# Side-chain changes in a minibinder against RimM

The target was RimM from Hyphomonadaceae, a maturation factor that helps assemble the small ribosomal subunit.

Target sequence: MAVDKSLVCVGAIGGAHGVRGEVRVRSFTLYPEDVFAYGPLLNETGSVMLTAKTARPSKNHFVVDAEETKTREEWEALKGEKLYVHRDMLPEPEDDEFYYDDLLGLTVTHMDGRALGKVKSVQNFGADDLLEVVAPDNRTAYFLPFTKAVIPVVRMAEKELLAEPDESYLPEHLQTGEGESAGE

The starting design was a helical minibinder of 63 residues: DIELLYRFLMARAGTPDPEILAETLWENFGATRAFFRERGYSEPKIYRLIHIMFRRLRKAARQ

The site on RimM centred on a helical stretch bearing Glu33, Asp34, Phe36 and Ala37, and a strand running through Lys53 and Ala55, with an acidic region around Asp95 to one side. The binder faced it with its second and third helices.

All structures and binding outcomes here were computed, and none came from an assay. Each candidate was made from, and compared with, the best design so far, called the incumbent.

## E27L and R33F

The first candidate combined E27L and R33F in helix 2 and was a much poorer predicted binder. The binder's Glu27 had only grazed the target strand, whereas its Arg33 had formed a salt bridge with the target's Glu67 and a hydrogen bond to the Ala52 backbone. Phenylalanine can make neither interaction. No reliable pose emerged, and this pair alone could not apportion blame.

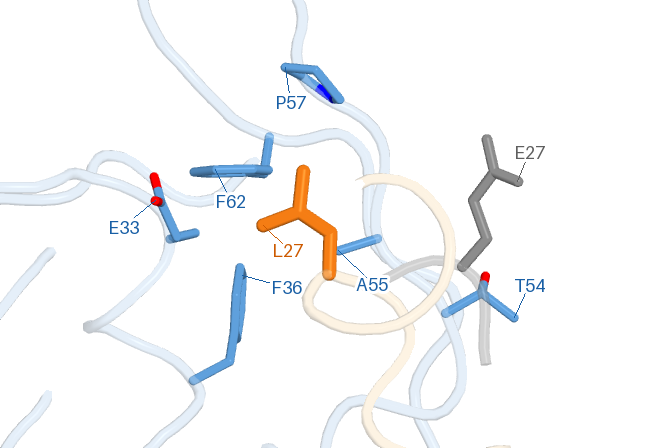
E27L overlaid on the incumbent's pose near target Thr54 and Ala55, with the old side chain gray, the new one orange and target residues blue. Throughout, dashed lines are the polar contacts of just the one model drawn; the discussion ignores those that don't recur across predictions.

## H51R

In helix 3, H51R was predicted to weaken binding. Histidine had rested against the target's Tyr38 and Pro91. Arginine kept those neighbours, hydrogen-bonded to the backbones of Ala37 and Met89, and paired with Glu97, while the binder's Arg48 gained a salt bridge to Asp95. These richer contacts did not explain the loss, and histidine stayed.

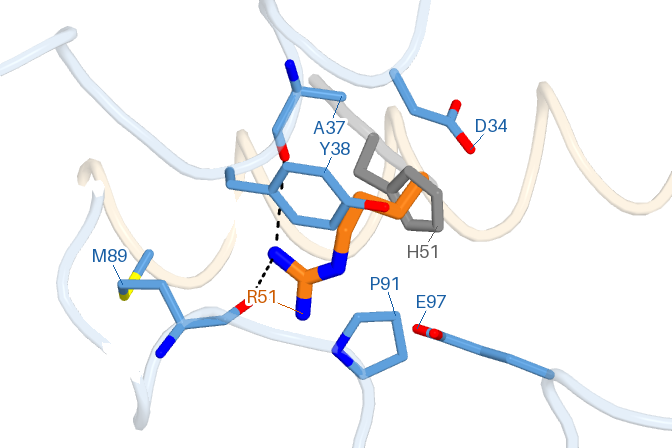
H51R among target Ala37, Tyr38, Met89, Pro91 and Glu97.

## E27D and Y47F

Together, E27D and Y47F were predicted to destabilize the complex severely. The first shortened a peripheral acid; the second removed the hydroxyl from a helix 3 ring lying across the target's Ala37, Tyr38, Gly39 and Pro40. Both looked conservative, yet the candidate had no dependable pose, and the old contacts did not reveal why.

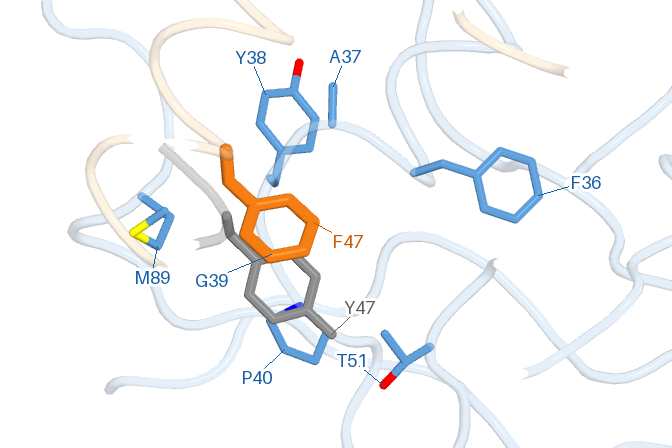
Y47F beside target Ala37, Tyr38, Gly39 and Pro40.

## Y47E

Y47E alone gave a far poorer predicted binder. Tyrosine had offered a broad, flat face to the target segment from Ala37 to Pro40. Glutamate probably covered that surface badly and brought a charge that would be costly to bury, though no trustworthy pose was available to check this.

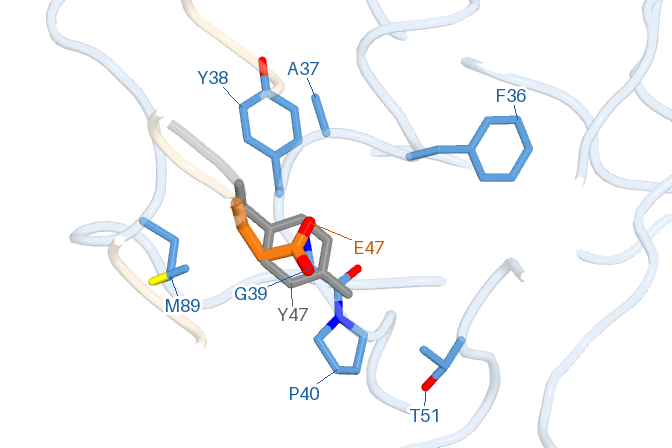
Y47E with the target segment from Phe36 to Pro40.

## R58I

Binding was predicted to weaken sharply with R58I, near the end of helix 3. Arginine had leaned on the target's Tyr31 and formed salt bridges with Glu33 and Asp34. The model could not place the isoleucine variant with confidence, plausibly because a short, neutral side chain left those acids without their partner.

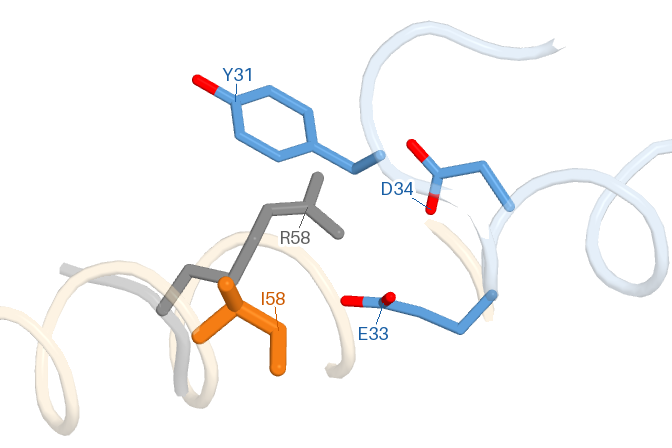
R58I superimposed on the incumbent's pose by target Tyr31, Glu33 and Asp34.

## F29W and H51M

The candidate carrying F29W and H51M was a much poorer predicted binder, with no convincing pose. The binder's Phe29, in helix 2, had nestled among the target's Phe36, Ala52, Lys53 and Ala55, with a backbone hydrogen bond to Lys53. Tryptophan may have crowded that spot, but methionine also replaced the ring against Tyr38 and Pro91, so either change could have been responsible.

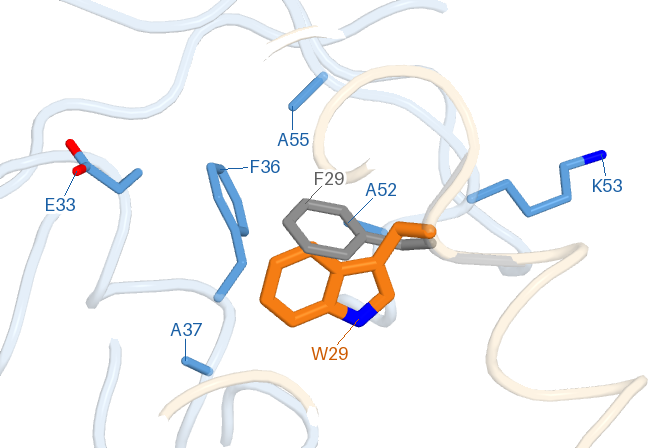
F29W overlaid on the incumbent's pose among target Phe36, Ala52, Lys53 and Ala55.

## H51N and R55K

Pairing H51N with R55K was predicted to destabilize the complex greatly. Asparagine only brushed the target's Tyr38 and Pro91, where histidine had packed. Lysine kept the positive charge of the binder's Arg55 but lost its salt bridge to Glu97 and scarcely reached Glu94. Helix 3 thus seemed to loosen at both positions, whose effects could not be separated.

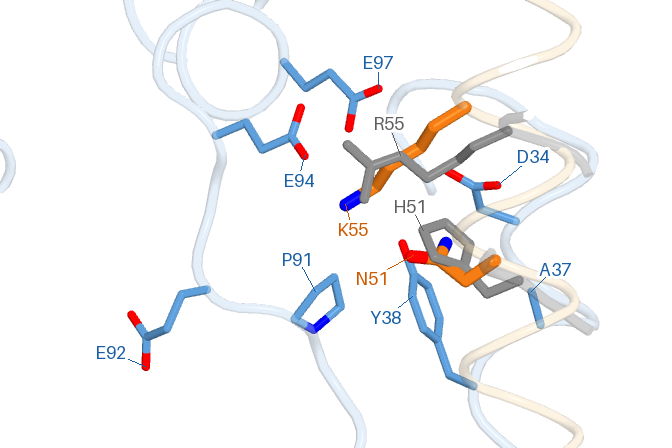
H51N and R55K facing target Tyr38, Pro91, Glu94 and Glu97.

## F54W

F54W was predicted to weaken binding drastically. The phenylalanine, in helix 3, had sat against Glu33 and Ala37 of the target helix. The larger indole may have held the two helices apart, although the variant's placement was too uncertain to show a clash.

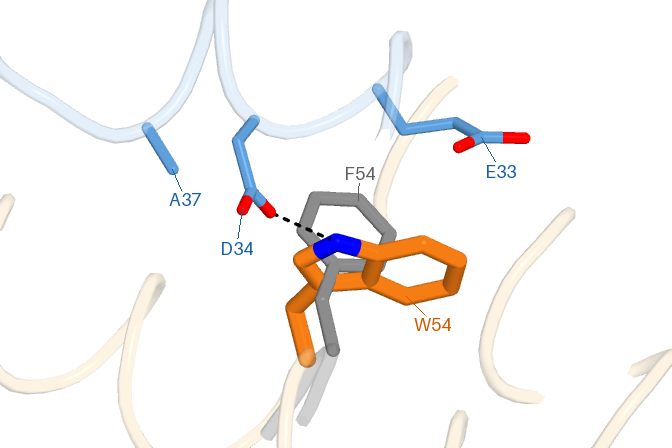
F54W next to target Glu33, Asp34 and Ala37.

## R33F

On its own, R33F produced a far poorer predicted binder, again without a reliable pose. This change was therefore sufficient for a loss like the first candidate's, leaving the effect of E27L unknown. The arginine's links to the target's Glu67 and Ala52 backbone probably anchored this end of helix 2.

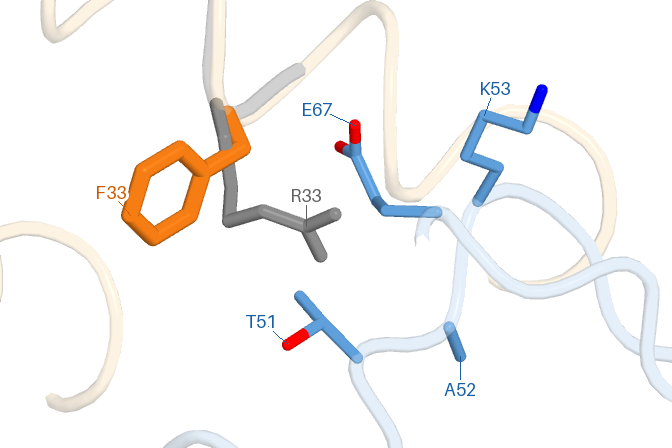
R33F laid over the incumbent's pose near target Ala52 and Glu67.

## F29S

A large destabilization of the complex was predicted for F29S, which yielded no credible pose. Serine could in principle keep the backbone hydrogen bond to the target's Lys53, but it is small and polar, and presumably left uncovered the surface on Phe36 and Ala52 that the ring had buried.

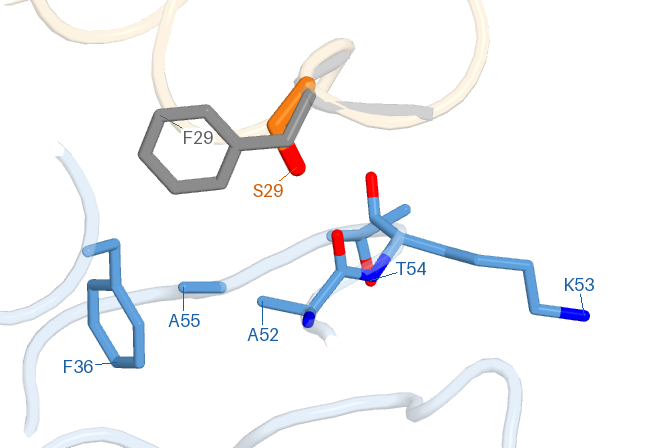
F29S superimposed on the incumbent's pose beside target Phe36, Ala52 and Lys53.

## R58Y

R58Y made a much poorer predicted binder. Tyrosine lay against the target's Glu33 but could not reproduce arginine's salt bridges to Glu33 and Asp34. The binder's Arg55 took over the contact with Tyr31, apparently to little benefit. As with isoleucine, nonpolar bulk seemed no substitute for charge pairing.

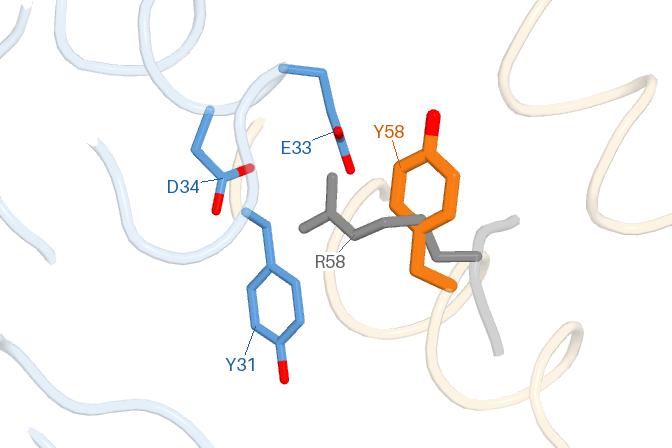
R58Y with target Tyr31, Glu33 and Asp34.

## F29L

F29L was predicted to strengthen binding, and this candidate became the incumbent. Leucine retained the packing on the target's Phe36 and Ala52 and the backbone hydrogen bond to Lys53, while giving up the ring's packing on Lys53 and Ala55. Taken with the serine result, this suggested a spot that needed a hydrophobic group but accommodated a compact one more comfortably.

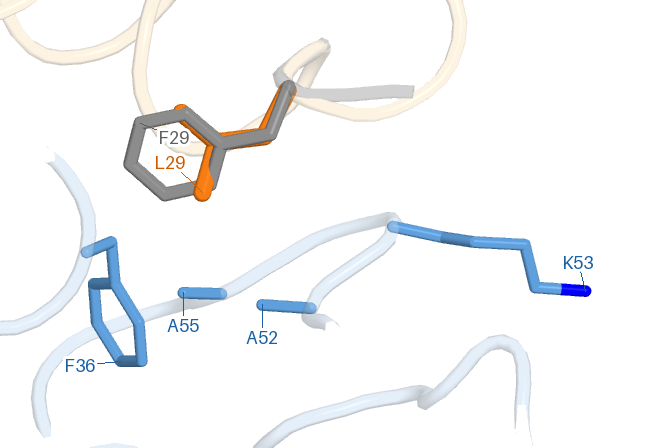
F29L among target Phe36, Ala52, Lys53 and Ala55.

## A22R and H51Y

Adding A22R and H51Y to the Leu29 design was predicted to stabilize the complex, and both were carried forward. In helix 2, the binder's Ala22 had made no lasting contact, whereas arginine reached the target's Glu33 to form a salt bridge. Tyrosine preserved histidine's packing in this incumbent, on Asp34, Ala37, Tyr38 and Pro91, and added a hydrogen bond to Asp96. Either new polar link could have helped, since neither change was tested alone.

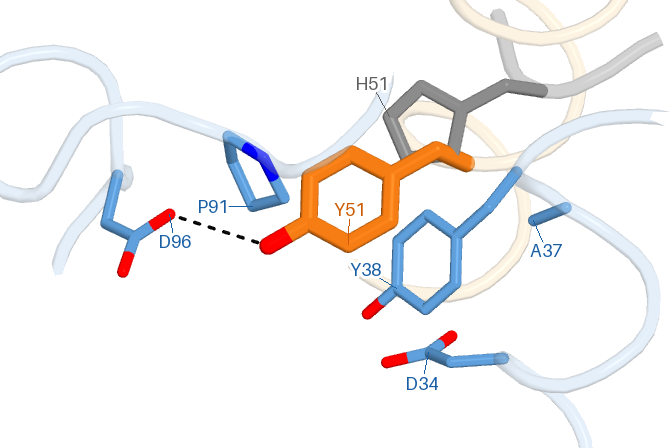
H51Y with target Asp34, Ala37, Tyr38, Pro91 and Asp96.

## R58K

R58K was predicted to weaken binding greatly, and Arg58 was retained. Lysine made only glancing contact with the target's Glu33. The binder's Arg55 assumed the contacts with Tyr31, Glu33 and Asp34, without rescuing the candidate. Positive charge alone thus seemed insufficient: arginine's reach and flat guanidinium group probably mattered for engaging both acids.

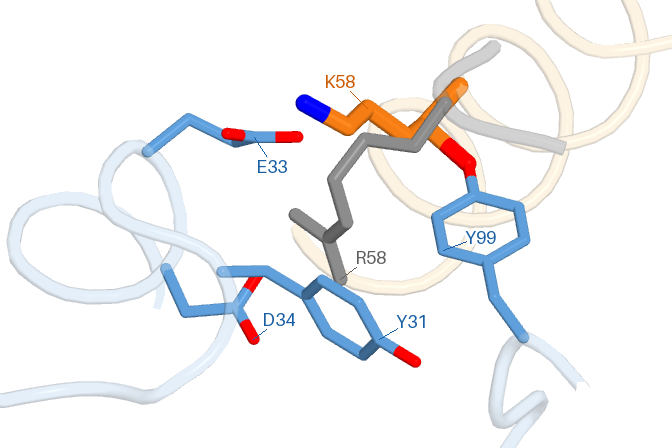
R58K near target Tyr31, Glu33, Asp34 and Tyr99.

## L29F and R58M

Combining L29F with R58M gave a far poorer predicted binder that settled into no dependable pose. The first change restored the less favoured ring against the target's Phe36 and Ala52. The second put a long but neutral side chain where arginine had paired with Glu33 and Asp34. Earlier single changes suggested that both contributed.

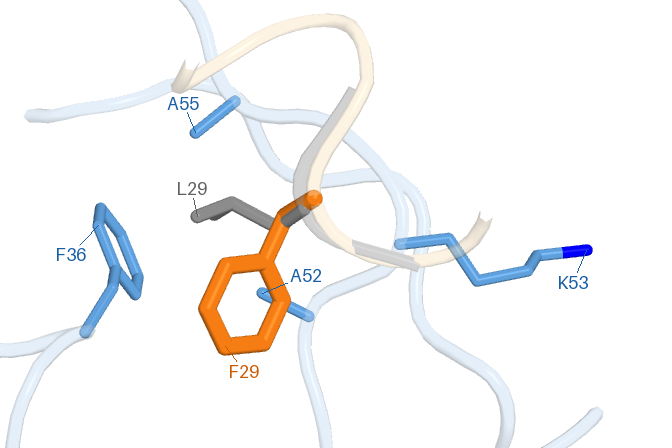
L29F overlaid on the incumbent's pose by target Phe36, Ala52, Lys53 and Ala55.

## W26L

W26L, in helix 2, was predicted to strengthen binding greatly and was adopted. Tryptophan had spread over the target's Glu33, Ala55, Pro57 and Phe62. Leucine kept Ala55 and Phe62, gained Phe36, and preserved the backbone-to-backbone hydrogen bond with Ala55, though a further hydrogen bond to that backbone disappeared. The binder's Arg22 also lost its salt bridge to Glu33, and Arg55 its packing on Glu97. Leucine probably fitted the hydrophobic surface between the target's helix and strand well enough to outweigh these losses.

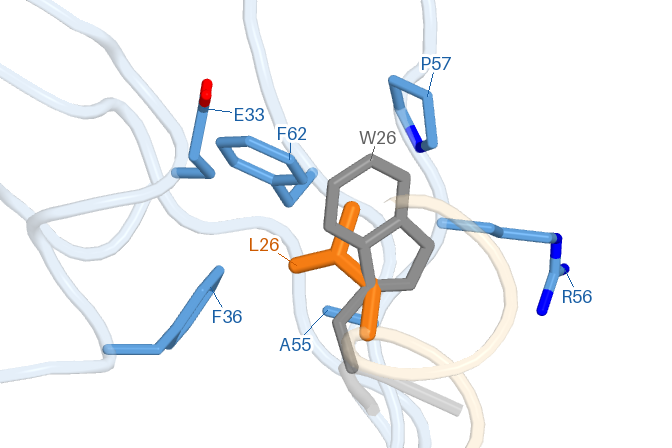
W26L among target Glu33, Phe36, Ala55, Pro57 and Phe62.

## The final design

The best design overall carried A22R, W26L, F29L and H51Y. It was a far better predicted binder than the start, with a confidently modelled interface.

Final sequence: DIELLYRFLMARAGTPDPEILRETLLENLGATRAFFRERGYSEPKIYRLIYIMFRRLRKAARQ

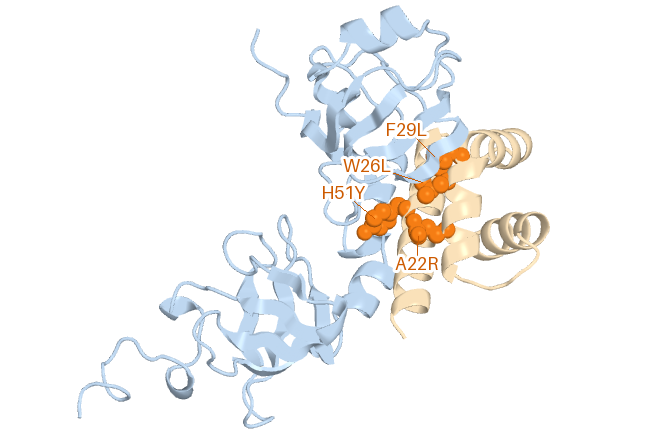
The final complex, with the target pale blue, the binder pale orange and the changed side chains as orange spheres.

## What the target wanted from a binder

On helix 2, the predictions favoured leucine at binder positions 26 and 29, both against the target's Phe36, over the larger aromatic residues. Serine at 29 was disfavoured. Alongside this packing, the backbones of binder residues 26, 29 and 30 hydrogen-bonded to the target strand at Ala55 and Lys53.

The predictions also favoured arginine at binder position 33, for the target's Glu67 and Ala52 backbone, and at 58, for its Glu33 and Asp34. Phenylalanine at 33 fared badly, as did every replacement tried at 58, even lysine.

On helix 3, the favoured design covered the target's Ala37 and its neighbours with Tyr47, Ile50, Tyr51 and Phe54, while Pro44 touched Met89. Its Arg48 paired with the target's Asp95, and Arg55 with Asp96 and Asp102, though neither was tested alone. The case for Arg22 and Tyr51 rested on their joint gain, and their new polar links were absent from the final interface. The changes to avoid on this helix were glutamate at 47, arginine at 51 and tryptophan at 54.